Q: A phenylalanine, its aromatic ring carried on a loop, marks this site on a peptidoglycan-recognition protein from turtles (Testudines).

The target sequence is: GQNRSLPLGRSLSALVLLQTPEPCCKSPAWSSATAALVKSPQSFLLPYVIIHHTAGNRCTSQASCSRQVRGIQNYHMDTQRWPDIGYNFLIGEDGRVYEGRGWSTVGAHAYNWSAKSLGFSFLGNFSSRAPNAAALNAAKSLIQCAVSKGFLRRSYTLTGHRNVFPTSCPGNALYRVISKWPRFKGKP

The starting minibinder, 63 residues long, is: MEDLEIKLPLEKMKPDEDMKFKQEVDGKLYTVYIFPDNGSDVFLVAVVAMDNKVKRFTIPKKQ

This is the structural model for those sequences.
């Protein structure tokens, strides 16, 4: 057969939830307001985290969740022609966090919002039931990790995908849960 | 993180309007997003490379 593969970021390692208490904010460097040149830009802290569900099958083990993440990655790359899975991170009902595009790569999870947000997606369909406690706790810890590591600002806004796009995502049951979390806004 | 020299259209940037444009720097194409941050004195700027790696920073809004 022909060798025409286009390998782009298809092997993603599962990222175990990071529970570090230490914030690591680098000082921003401000370039001239009139100058056309911005050197060595410092990351600004992201203002938004947007919650999704995959609307697919649930998973409660590392093996099954890893298969789900790879299946989604394949779908996004093969069908949508994206360079990688669209979410920044995914959360399984095994209580684990799976790395999609990670902290420093812009996702493809919310039209016009991805460049200023982190997209966290729960593996499963949460229209009629909420994720289990392990998944919900992992997501809360991931948000706090994002703040303490300096990727998400302390004054972040939490919202659901439906709040920025006409979709039922992240599912009614999950939406009801996150709508009670700190910093949630239905109109971000 | 590499040094990156991006020209920003400071006079055209409005305090309540998103901007998106492309710019080529040293033969590489970048997409530049400029987001007004609601209720703040800064624009949020995201510079996205073709591999979706991003450099993000703020610049002050003009008074």
């Amino acid at each position: 057969g022909q060798n025409r593969s286009l390998p782009l970021g298809r092997s993603l390692s599962a990222l175990v939830l990071l529970q570090t208490p230490e914030p690591c904010c680098k000082s921003p460097a401000w370039s001239s307001a009139t100058a056309a040149l911005v050197k060595s830009p410092q990351s600004f802290l992201l203002p938004y985290v947007i919650i999704h569900h995959t609307a697919g099958n649930r998973c409660t083990s590392q093996a099954s969740c890893s298969r789900q993440v790879r299946g989604i990655q394949n779908y996004h790359m093969d069908t949508q022609r994206w360079p990688d899975i669209g979410y920044n991170f995914l959360i399984g009902e095994d209580g684990r966090v799976y790395e999609g595009r990670g902290w420093s790569t812009v996702g493809a999870h919310a039209y016009n919002w991805s460049a200023k947000s982190l997209g966290f997606s729960f593996l499963g369909n949460f229209s009629s039931r909420a994720p289990n406690a392990a998944a919900l706790n992992a997501a809360k810890s991931l948000i706090q990790c994002a703040v303490s590591k300096g990727f998400l600002r302390r004054s972040y806004t939490l919202t659901g995908h439906r709040n920025v796009f006409p979709t039922s995502c992240p599912g009614n049951a999950l939406y009801r849960v996150i709508s009670k979390w700190p910093r949630f806004k239905g109109k971000p | 993180m590499e040094d990156l020299e991006i020209k920003l259209p400071l006079e055209k940037m409005k305090p309540d309007e998103d901007m998106k444009f492309k710019q080529e720097v040293d033969g590489k194409l970048y997409t530049v997003y400029i987001f007004p941050d609601n209720g703040s004195d800064v624009f949020l700027v995201a510079v996205v490379a073709m591999d979706n790696k991003v450099k993000r920073f703020t610049i002050p809004k003009k008074q």

How are its mutants judged?

A: Each is compared with the reference, the best design so far. All structures and binding effects here are computed predictions rather than measurements.

Q: Does binding rise after L44R, in the binder's third strand?

A: No, it is predicted to fall. Neither design has a reliable placement on the target, so contacts cannot explain why. The start remains the reference.

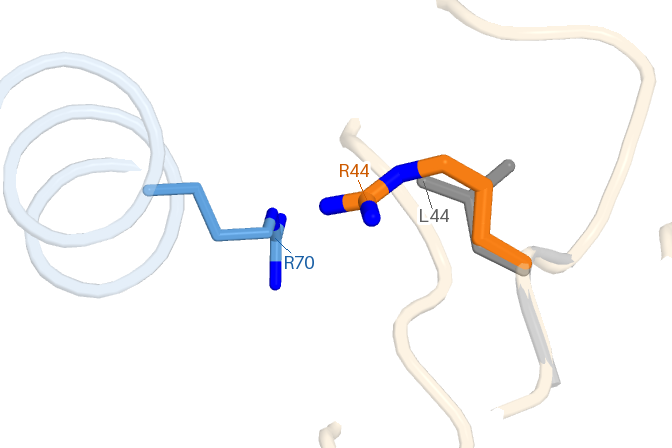
L44R beside target R70, with the old side chain gray, the new one orange and target residues blue. The close-ups each come from a single predicted structure, whose polar contacts are dashed; a bond that most other predictions lack is treated as absent in the text.

Q: Is T58V, in the fourth strand, favourable or unfavourable?

A: Neither; it looks neutral in the predictions. There is still no dependable pose to interpret, and T58 stays.

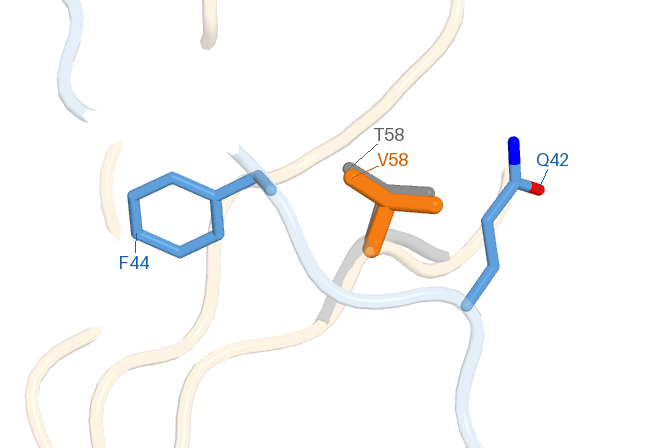
T58V with target Q42 and F44.

Q: Does the loop mutation G39E give better affinity than the reference has?

A: Yes, better predicted affinity. The binder now takes a defined position, with E39 resting against target R153, forming a salt bridge to it and hydrogen bonding to target S155. The carboxylate probably supplies an anchor that glycine cannot. This mutant becomes the reference.

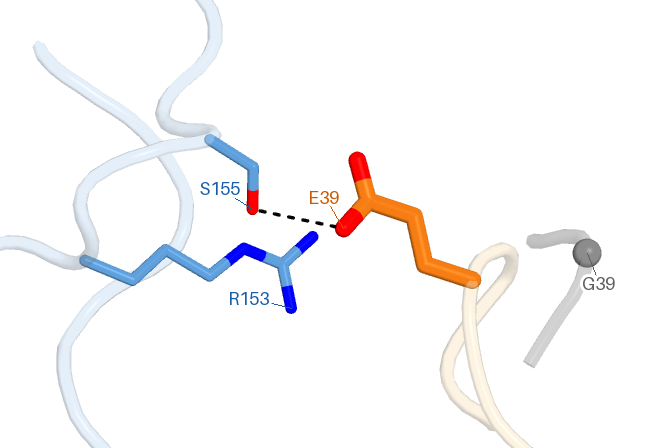
G39E with target R153 and S155.

Q: Is D37Q+A46M likely to hurt the interaction?

A: Yes, it is expected to hurt badly, and the pair is dropped. In the reference, loop residue D37 forms a salt bridge with target R153, while A46 in the third strand grazes target F44 and A115. The mutant has no reliable pose. Lost charge, added bulk or both could be responsible.

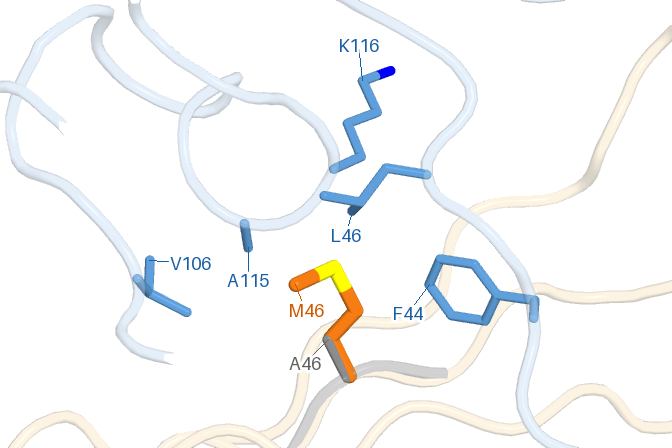
A46M with target F44, L46, V106, A115 and K116.

Q: Does binding rise after V48Y, in the third strand?

A: No, modelled binding falls sharply. V48 sits against target V106, whereas the tyrosine mutant cannot be placed with confidence. The large ring may not fit a space suited to a compact hydrophobic group, and valine stays.

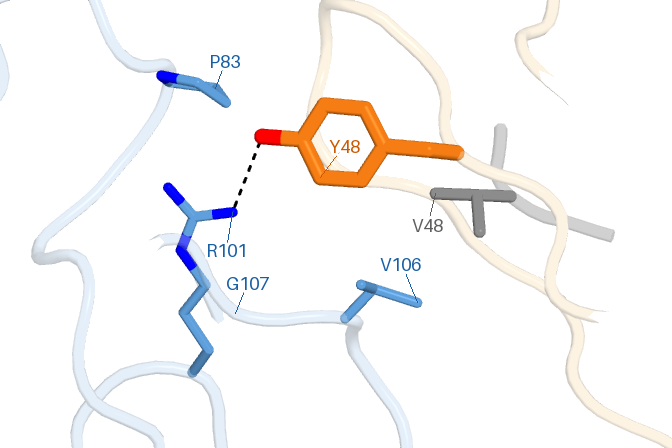
V48Y with target P83, R101, V106 and G107.

Q: Is R56V, in the fourth strand, favourable or unfavourable?

A: Unfavourable, by prediction. R56 lies along target F44 and L46 and hydrogen bonds to the backbone of target A115. With valine the pose becomes uncertain, plausibly because it has neither the reach nor a side-chain donor. R56 is kept.

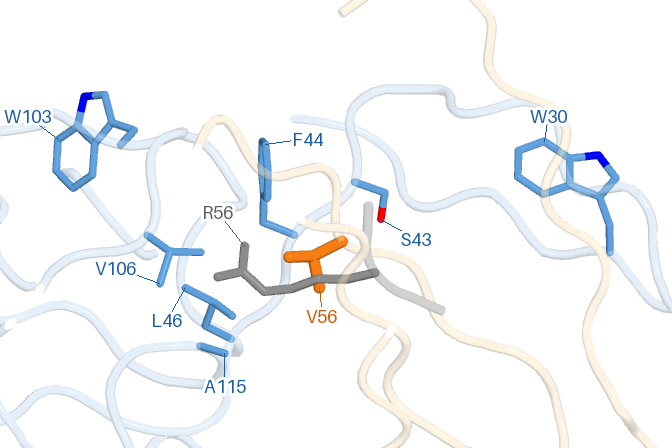
R56V with target residues including F44, L46 and A115.

Q: Does L44P give better affinity than the reference has?

A: No, far poorer predicted affinity. Binder L44 nestles against target F44 and P47, and with proline no clear pose remains. Proline probably gives up that hydrophobic fit and, lacking a backbone NH, may also disrupt the strand. Leucine stays.

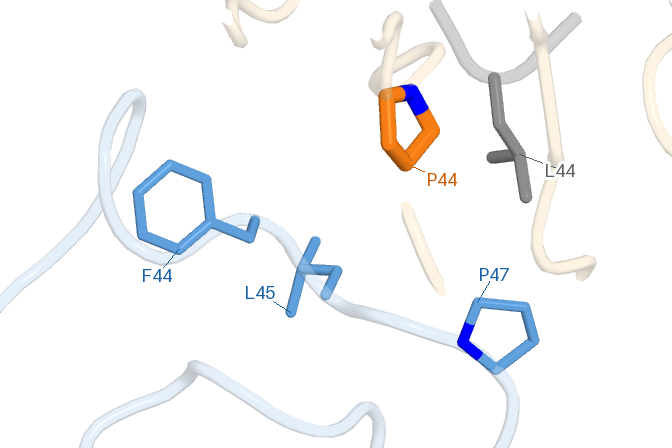
Binder L44P with target F44, L45 and P47.

Q: Is D51S+N52G likely to hurt the interaction?

A: No, it is predicted to help greatly, and this mutant becomes the reference. Loop residue D51 brushes target T105; S51 brushes both T105 and P83. Position 52, in the fourth strand, keeps its backbone-to-backbone hydrogen bond with target V106. The binder shifts, and its K20 gains a hydrogen bond to target N112. Glycine may ease the turn into the strand, but this pair alone cannot separate the two mutations.

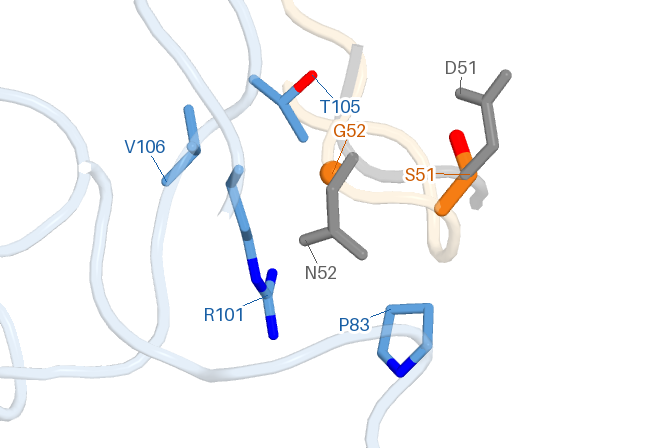
D51S+N52G with target P83, R101, T105 and V106.

Q: Does binding rise after D37A+E39H?

A: No, computed binding falls steeply. D37 and E39 both form salt bridges with target R153, and E39 also bonds to target S155. The mutant has no trustworthy pose, probably because the loop no longer complements the arginine's charge. Each mutation's share is unclear, and both acids stay.

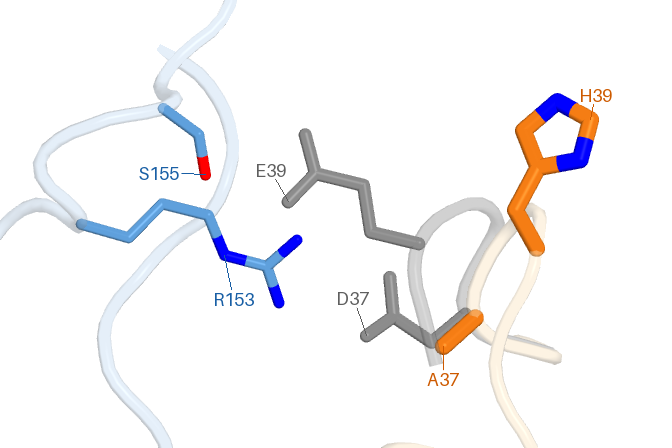
D37A+E39H with target R153 and S155.

Q: Is E39A alone favourable or unfavourable?

A: Strongly unfavourable in the predictions. Alanine only skims target R153, the salt bridge and the bond to target S155 disappear, and the binder moves. Keeping D37 apparently cannot make up for losing the glutamate, so the reference stands.

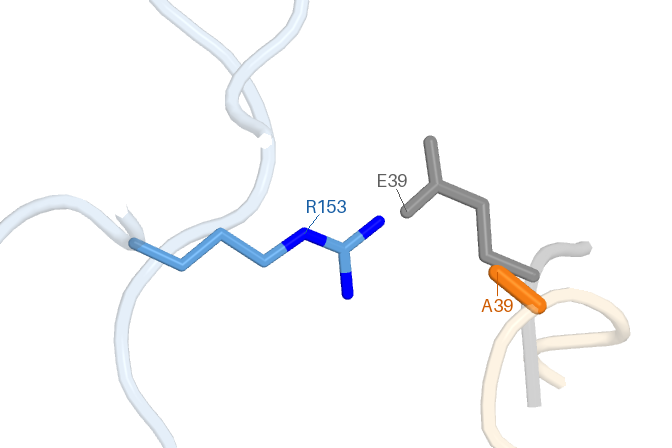
E39A with target R153.

Q: Does R56L give better affinity than the reference has?

A: No, much poorer modelled affinity, with no reliable pose. Leucine could in principle cover target F44 and L46, but like valine it cannot replace arginine's hydrogen bond to target A115. Hydrophobicity alone seems insufficient, and R56 stays.

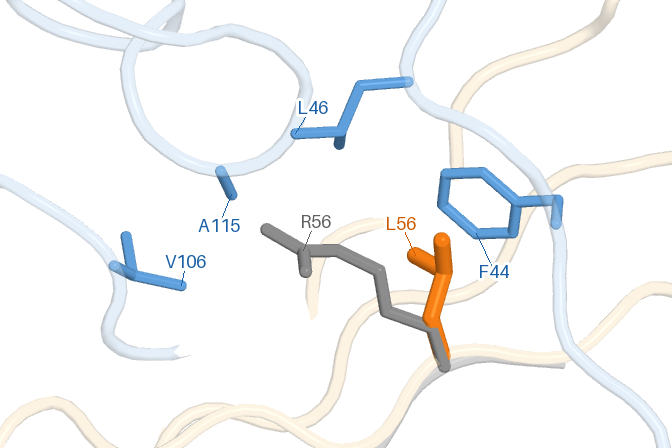
R56L with target F44, L46, V106 and A115.

Q: Is N38K, between the two loop acids, likely to hurt the interaction?

A: No, it is expected to help. N38 makes only glancing contact with target Y48, while K38 hydrogen bonds to the backbone of target P188. Lysine's length probably brings that partner within reach. This mutant becomes the reference.

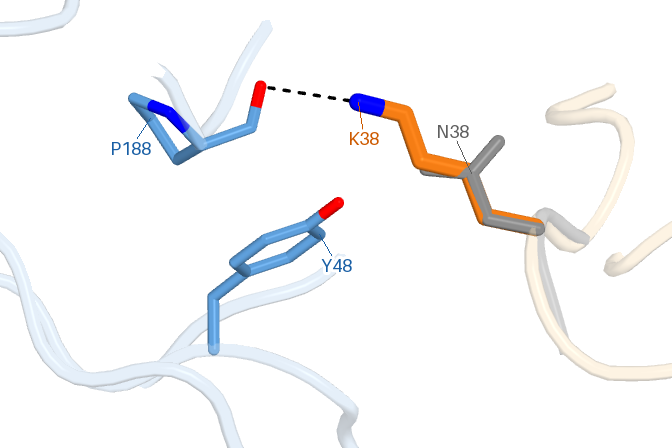
N38K with target Y48 and P188.

Q: Does binding rise after L44K?

A: No, it is predicted to fall a long way. The pose shifts, and lysine keeps leucine's contact with target F44 but loses P47 and sits near target R153. Charge repulsion and poorer hydrophobic packing are likely causes, which would also fit L44R. Leucine is retained.

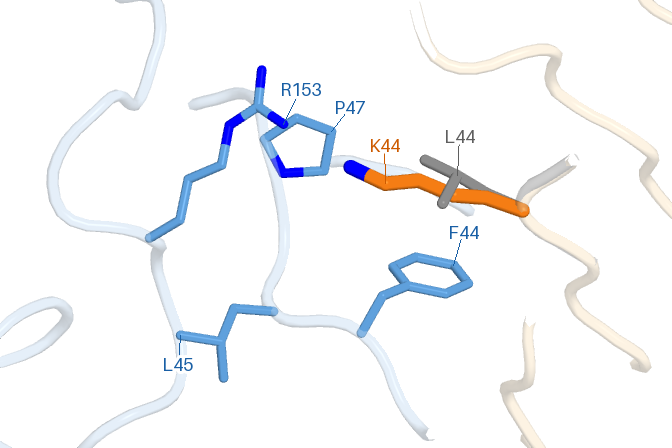
Binder L44K with target F44, L45, P47 and R153.

Q: Is S51D, which restores the starting residue, favourable or unfavourable?

A: Neither; predicted binding is about the same, and S51 stays. The binder shifts, with position 51 keeping light contacts to target P83 and T105 and losing one to R101. This suggests that N52G supplies most of the earlier pair's gain.

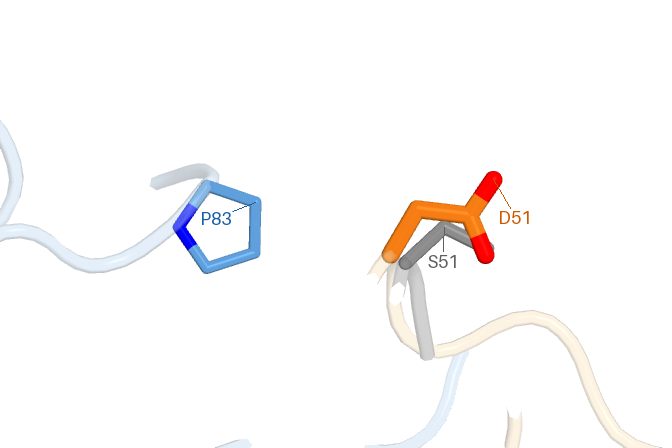
S51D with target P83.

Q: Does K7R give better affinity than the reference has?

A: No, about equal predicted affinity. Neither side chain at this loop position makes lasting contact with the target, and the charge is unchanged. K7 stays.

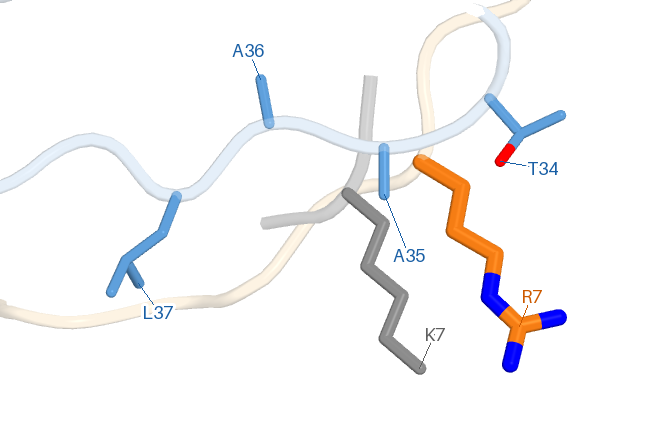
K7R with target T34, A35, A36 and L37.

Q: Is F57M, in the fourth strand, likely to hurt the interaction?

A: No, the modelled interaction stays much the same. F57 grazes target Q42, S43 and F44; methionine, in a shifted pose, grazes Q42 and F44. Such light contacts probably contribute little, and F57 remains.

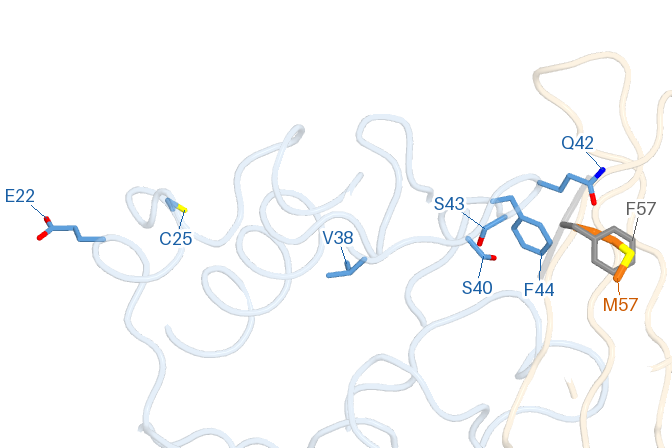
F57M with target residues including Q42, S43 and F44.

Q: Which design ranks best overall?

A: The one carrying N38K+G39E+D51S+N52G, which has a confidently modelled interface and is predicted to bind far better than the start.

Its sequence is: MEDLEIKLPLEKMKPDEDMKFKQEVDGKLYTVYIFPDKESDVFLVAVVAMSGKVKRFTIPKKQ

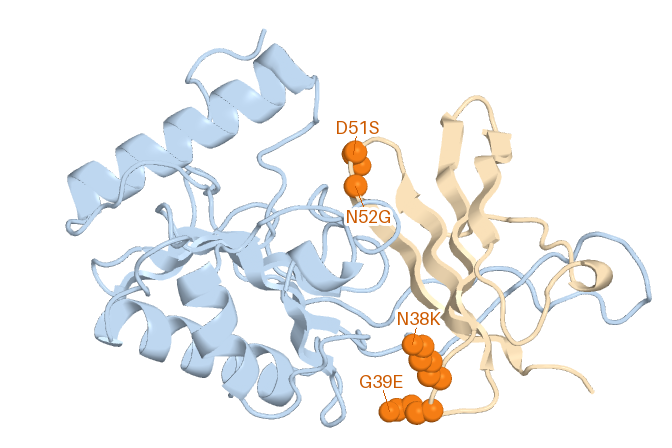
The whole complex, with the target pale blue, the binder pale orange and the side chains that differ from the start as orange spheres.

Q: What does this target want from a binder?

A: The predictions favour an acidic loop facing target R153 and S155, with glutamate at binder position 39. D37 adds a salt bridge, though it is never mutated alone, and lysine at 38 reaches the backbone of target P188.

Around target F44, they favour leucine at binder position 44 and arginine at 56, which combines packing with a backbone hydrogen bond; T58 lies alongside. Target V106 is met by the binder's compact V48 and V54 and the backbone of G52. In contacts that no mutant tests, binder Y33 and F35 cover target A115, binder D18 pairs with target K116, and binder K20 bonds to target N112.

The predictions argue against removing the acid at 39, placing a positive charge or proline at 44, putting a bulky ring at 48, or trading R56 for a purely hydrophobic side chain.